User: A tyrosine sits in a loop near the start of my target, a DUF1292 domain-containing protein from Frisingicoccus sp. How does a nanobody meet it?

Target: MSKKENNPYLLVLTDNNGKDDEFEVLDIISFHENEYFVLYPVNSNGDTVVILQCEDLSNGDCEYIGVNDPLILEAVFALFKERNKDMFMK

Starting nanobody: QVQLQESGGGLVQAGGSLRLSCAASGYTGSIRAMGWYRQAPGKEREFVAAIIDNRFKNYADSVKGRFTISRDNAKNTVYLQMNSLKPEDTAVYYCAAKPPPFSEEQYWGQGTQVTVSS

Predicted structure:
């Protein structure tokens, strides 16, 4: 029986309206001295991922920041695809 | 093939501490996600803690504040520091590894017994 507490890669983020959005963390990508989380929305019916920048907090946690630059989004997504493509090679 | 070997289990009194270790071998890349699950007799296996790289950490509600997952950055070795142990923590603890995010495969160790006496 699958519940939220049994999802090891679950990340819950609260938007500005106080609504919780649930994501599965797929990968963490380093690009130009920043870290980016590649997230899959758990309640989505689509195949779209969300990419957020992780900005370090003093306690080791992240502040998650939207990425608006389409060149950064393209680059991070390409790195994500490449990192996962090679792992299925015979 | 990935092989996982747990160690550090044993018998401990309630309130005590144990540190579990899990070493991964047989994988040529870095394993991104590792974690711990446990199974008590007659119960379903349940999630305990997970770590991606050394950045994202998640815990089951029942162990938050008592257990700490960590990872050796240079090795595919994951640790579980278990403090303030309770009899209900008694279980076989399994190490798990999920190499790629697209893979449905999750590799398991053989398990290590943790017994907490009241």
């Amino acid at each position: 029986m699958s519940k939220k507490e049994n999802n090891p890669y679950l990340l819950v983020l609260t938007d500005n309206n106080g609504k919780d959005d649930e994501f599965e963390v797929l990968d963490i990508i380093s690009f130009h001295e920043n870290e980016y989380f590649v997230l899959y929305p758990v309640n989505s019916n689509g195949d779209t991922v969300v990419i957020l920048q992780c900005e370090d907090l003093s306690n080791g946690d992240c502040e998650y920041i939207g990425v608006n630059d389409p060149l950064i989004l393209e680059a991070v997504f390409a790195l994500f695809k490449e990192r996962n493509k090679d792992m299925f090679m015979k | 093939q990935v092989q996982l070997q747990e160690s550090g289990g044993g018998l401990v009194q309630a309130g005590g501490s144990l540190r579990l270790s899990c070493a991964a071998s047989g994988y040529t890349g870095s394993i991104r996600a590792m974690g711990w699950y446990r199974q008590a007799p007659g119960k379903e296996r349940e999630f305990v803690a997970a770590i991606i790289d050394n950045r994202f950490k998640n815990y089951a509600d029942s162990v938050k504040g008592r257990f700490t997952i960590s990872r050796d950055n240079a090795k595919n070795t994951v640790y579980l520091q278990m403090n303030s142990l309770k009899p209900e923590d008694t279980a076989v603890y399994y190490c798990a590894a999920k190499p790629p995010p697209f893979s449905e495969e999750q590799y398991w160790g053989q398990g290590t017994q943790v017994t907490v006496s009241s």

Reply: That tyrosine, Y9, touches all three CDRs. The site continues across hydrophobic and acidic strand residues to a helix. Numbering is sequential along each chain. All structures and effects here are model predictions, untested by experiment.

User: What do the binder mutations A33V, D53E and R55I do?

Reply: They are predicted to be severely damaging, leaving no reliable pose. Isoleucine cannot make the salt bridges from CDR2's R55 to target E35 and D56, a plausible cause, though V33 might also crowd target Y9.

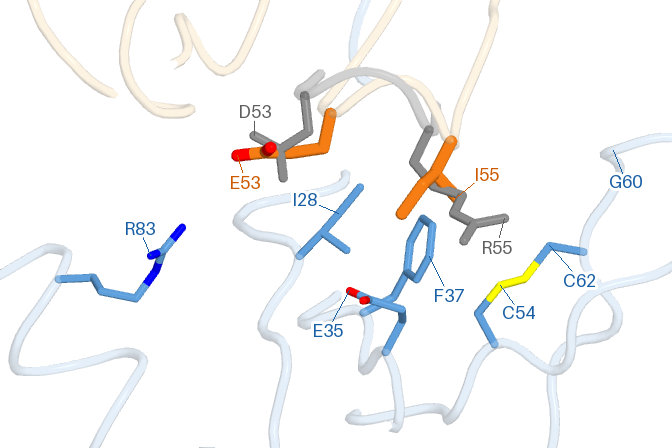
R55I and D53E near target I28, E35 and F37, with old side chains gray, new ones orange and target residues blue. Here and below, any dashes link polar atoms that lie close in one sampled model; the text follows the consensus of the predictions, so the two can differ.

User: And Y27F with A50K?

Reply: Predicted affinity falls sharply, and the pose is uncertain. Binder Y27 touches target M87, while A50 rests against target P8, where a long, charged lysine may not fit.

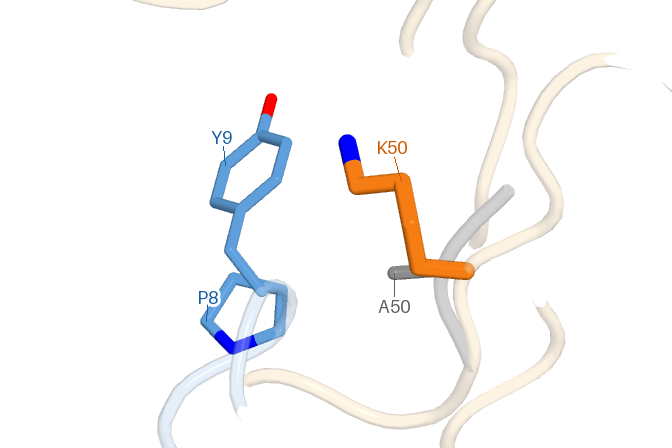
A50K beside target P8 and Y9.

User: What about D53G and F56Y?

Reply: The modelled interaction gets much weaker, with no dependable placement. CDR2's F56 lies among target Y9, L11, V25 and F37. Burying a hydroxyl there could be costly, though glycine may also loosen the loop.

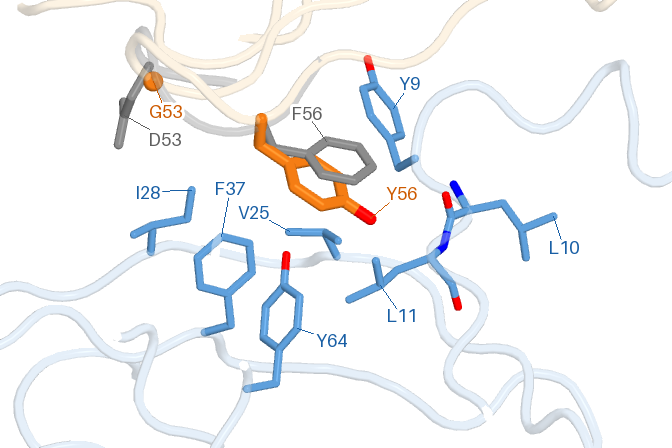
F56Y and D53G, overlaid on the earlier pose, near target L11, V25 and F37.

User: Suppose F56Y comes with I52S and P100V.

Reply: Predicted binding is greatly reduced, and no convincing complex emerges. Besides adding that hydroxyl, this candidate puts a small polar serine where I52 covers target Y9, V25 and I28.

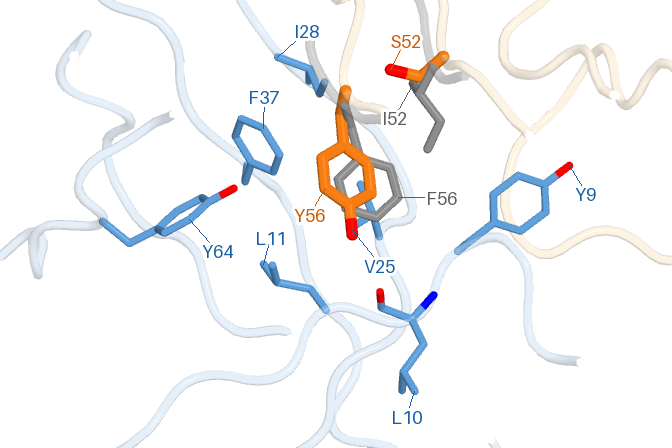
F56Y and I52S, overlaid on the earlier pose, near target Y9, V25 and I28.

User: How about R32L, A50D and F56L?

Reply: This candidate is predicted to bind far more weakly, without a trustworthy pose. CDR1's R32 can no longer pair with target D27, a charge arrives beside target P8, and the ring at binder position 56 disappears. Any could contribute.

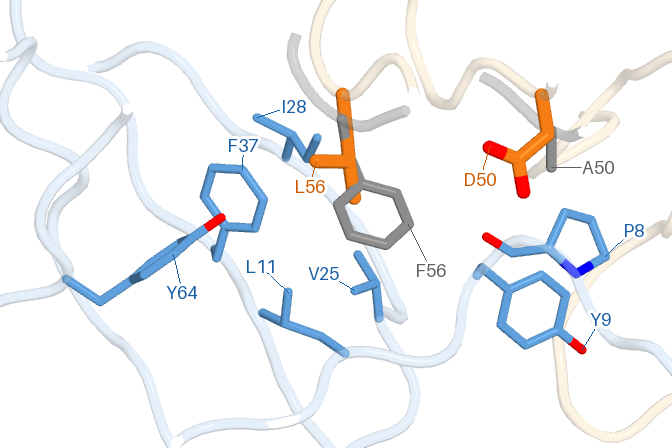
F56L and A50D near target P8, Y9 and L11.

User: What happens with D53R, F56M and K98Q?

Reply: They are predicted to be tolerated, with no gain, so the starting design remains the parent sequence. Binder M56 still contacts target L11, V25 and F37, suggesting a ring is not essential. Binder R53 takes over the salt bridge to target D27 from R32, and Q98 hydrogen-bonds to target Y9.

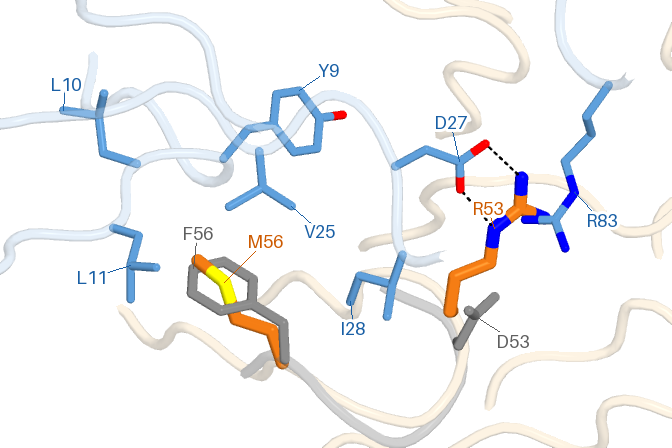
F56M and D53R near target L11, V25 and D27.

User: And P99I, P101Q and Q106W in CDR3?

Reply: Predicted affinity falls, and the placement becomes unclear. Binder P101 lies against target L26 and N84, whereas the other two only graze the target. Removing two prolines may make the loop too flexible.

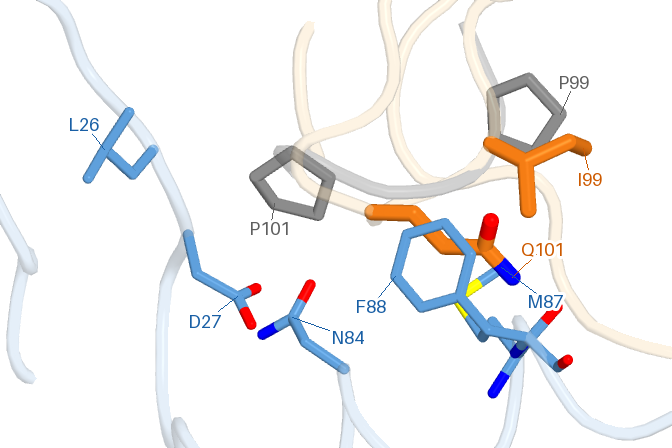
P101Q and P99I, overlaid on the earlier pose, near target L26, N84 and M87.

User: What about F56W with N58T?

Reply: The pair is predicted to be highly damaging, and no pose is credible. Tryptophan may be too large for the hydrophobic patch, and threonine too short for N58's hydrogen bonds to the backbone of target N7 and P8.

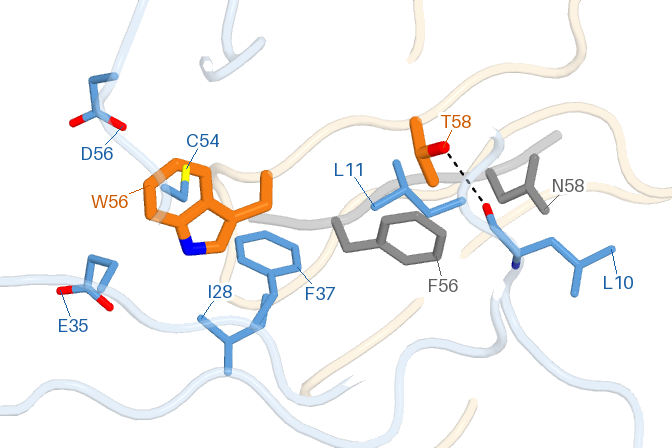
F56W and N58T near target L10, L11 and F37.

User: How do Y27W and I52V fare?

Reply: Predicted binding is improved, and this becomes the parent sequence. Binder W27 gives up steady contact with target M87, while V52 keeps Y9, V25 and I28. Binder D53 and N58 gain hydrogen bonds to the backbone of target I28 and L10, respectively. The smaller valine may let CDR2 sit closer, but neither mutation appears alone.

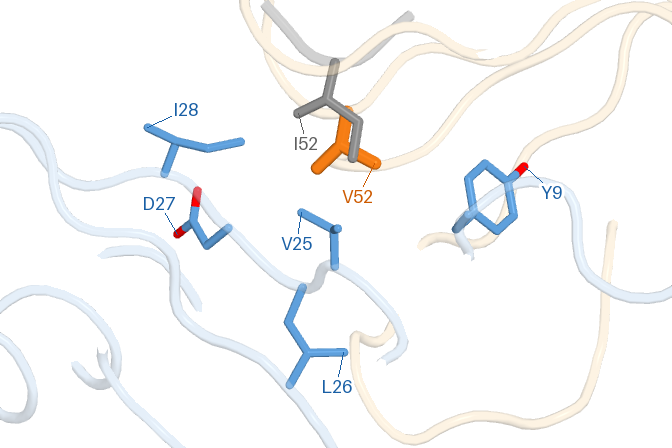
I52V against target Y9, V25 and I28.

User: From there, what about I51Q and D53N?

Reply: The modelled interaction gets weaker. Binder N53 keeps the hydrogen bond to target I28 but loses aspartate's salt bridge to target R83. Position 51 hardly meets the target, so glutamine might instead disturb the nanobody's own packing.

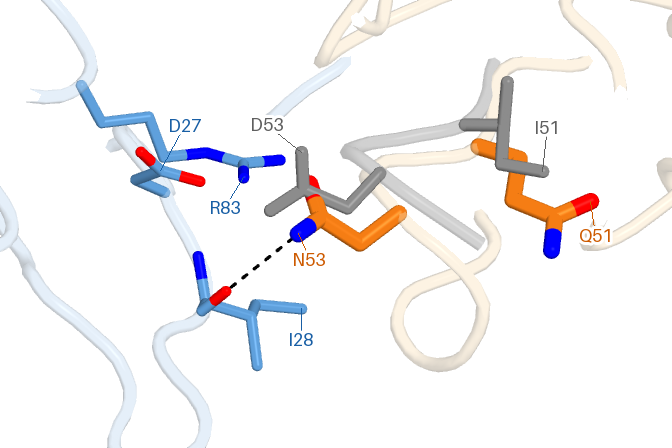
D53N and I51Q near target D27, I28 and R83.

User: And T28K, D53K and R55Q?

Reply: Predicted binding is reduced. Neutral Q55 still touches target I28 but forms no salt bridges to E35 or D56. The pose shifts, and both binder salt bridges to target D27 and R83 vanish, so lost charge pairing is a likely explanation.

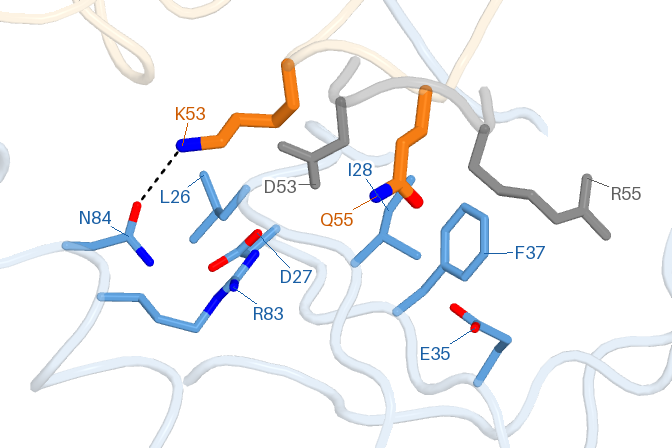
R55Q and D53K near target D27, I28 and E35.

User: What do A50G and F56G do?

Reply: Predicted affinity drops steeply. The binder shifts, with G50 only brushing target P8 and Y9, and G56 losing V25 and F37. Without side chains, these positions presumably leave the hydrophobic surface uncovered.

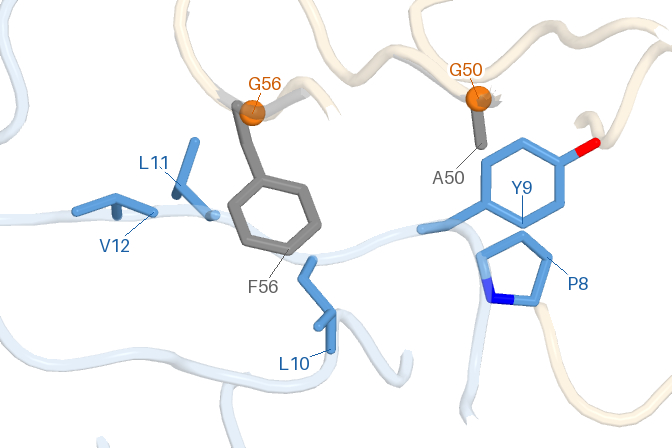
F56G and A50G, with the old binder overlaid on the new pose, near target P8, Y9 and L11.

User: How about R32F, I51R and D53S?

Reply: This candidate is predicted to bind more weakly. Binder F32 reaches target Y9, L26 and D27 but cannot replace arginine's salt bridge and hydrogen bonds. Binder S53 loses its pairing with target R83, and the shifted pose takes A50 off target P8.

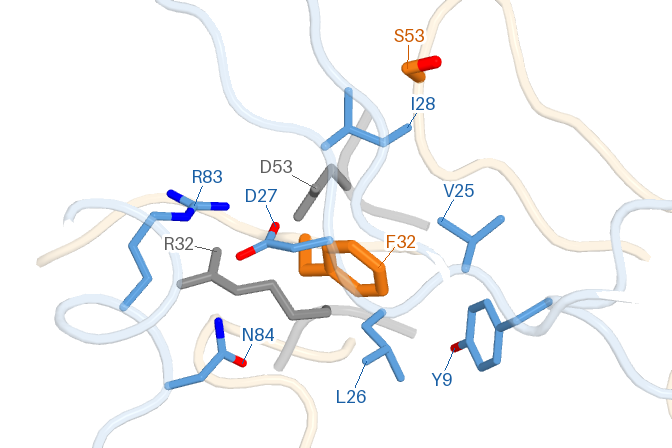
R32F and D53S near target Y9, D27 and R83.

User: And P99T, P100S and F102L?

Reply: These are predicted to be advantageous and join the parent sequence. The pose shifts: binder L102 keeps target L26 and trades Y40 and M87 for F80 and N84, while P101 gains target Y9. T99 and S100 make little contact, so they may act by reshaping CDR3, though no single mutation can be credited.

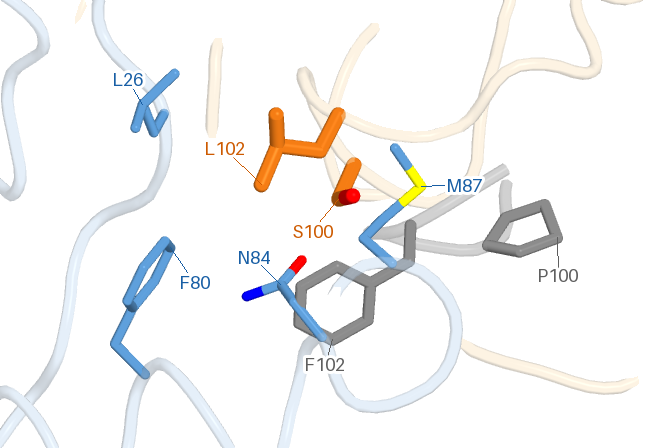
F102L and P100S, with the old binder overlaid on the new pose, near target L26, F80 and N84.

User: What about A50F, R55H and P101R?

Reply: Predicted affinity falls. Binder H55 offers only a hydrogen bond to target D56 in place of two salt bridges, and R101 leaves target Y9 and L26. F50 adds contact with Y9, apparently too little to compensate.

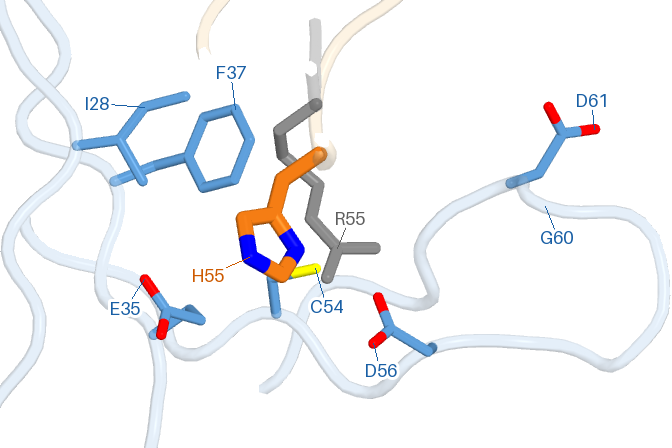
R55H near target E35, F37 and D56.

User: And R55K, K98R and L102I?

Reply: Predicted binding is essentially unchanged, and the parent sequence stays. Binder K55 loses target E35 but retains the D56 salt bridge and lies along I28, F37 and C54, suggesting a long, positive side chain suits this spot. Binder I102 keeps leucine's contacts and adds target M87.

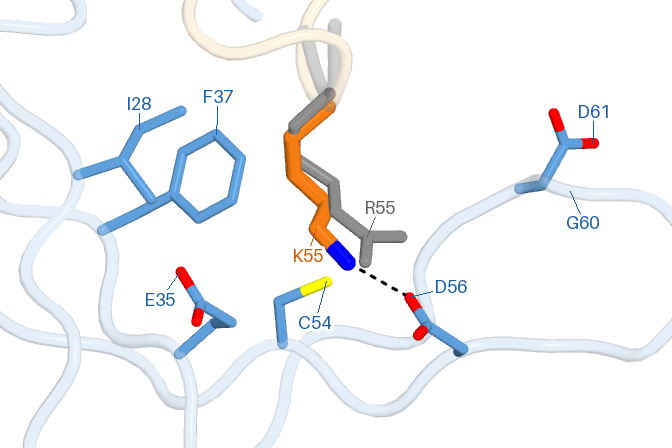
R55K near target I28, F37 and D56.

User: What do P101L and E104D do?

Reply: They are predicted to be tolerated, without displacing the parent sequence. Binder L101 preserves hydrophobic contact with target Y9 and L26 and adds V25. Position 104 has little contact to lose.

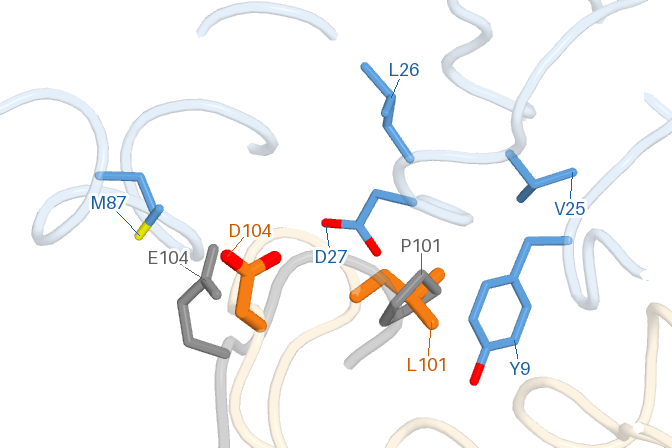
P101L and E104D near target Y9, L26 and M87.

User: How about V52F, N58D and E104M?

Reply: The modelled interaction gets far weaker, with no reliable pose. Binder F52 may crowd target Y9 and I28, and D58 lacks the amide donor that could bond to the target's backbone carbonyls.

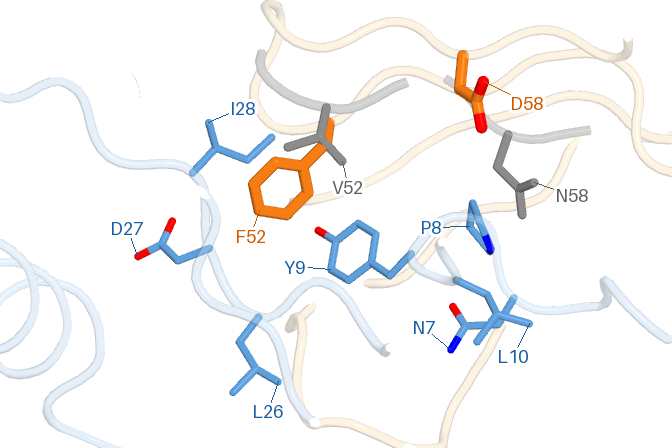
V52F and N58D near target P8, Y9 and I28.

User: Which design comes out best, and what does this target want?

Reply: The best carries Y27W, I52V, P99T, P100S and F102L. It is predicted to bind much more tightly than the start, with moderate confidence in its interface.

Final nanobody: QVQLQESGGGLVQAGGSLRLSCAASGWTGSIRAMGWYRQAPGKEREFVAAIVDNRFKNYADSVKGRFTISRDNAKNTVYLQMNSLKPEDTAVYYCAAKTSPLSEEQYWGQGTQVTVSS

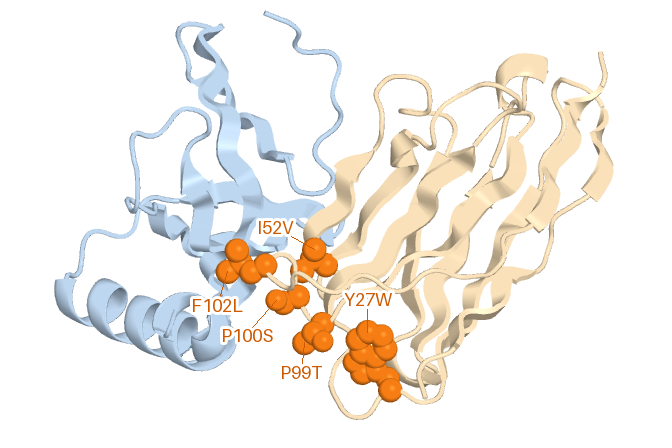
The final complex, with the target pale blue, the binder pale orange and side chains changed from the start as orange spheres.

The predictions favor a CDR2-centered interface. Binder position 56 suits phenylalanine, or perhaps methionine, over target L11, V25 and F37. Position 52 suits valine against target Y9 and I28, and position 50 alanine beside P8. Around these, the models prefer arginine or lysine at binder 55 for target D56, arginine at 32 for target D27, and asparagine at 58 for the loop backbone. In CDR3, they favor proline or leucine at 101 and leucine or isoleucine at 102, covering target L26 and F80.

They argue against charge at binder 50, serine or phenylalanine at 52, losing the positive charge at 32 or 55, and tyrosine, tryptophan, leucine or glycine at 56. Every candidate combines mutations, so these individual preferences remain inferences.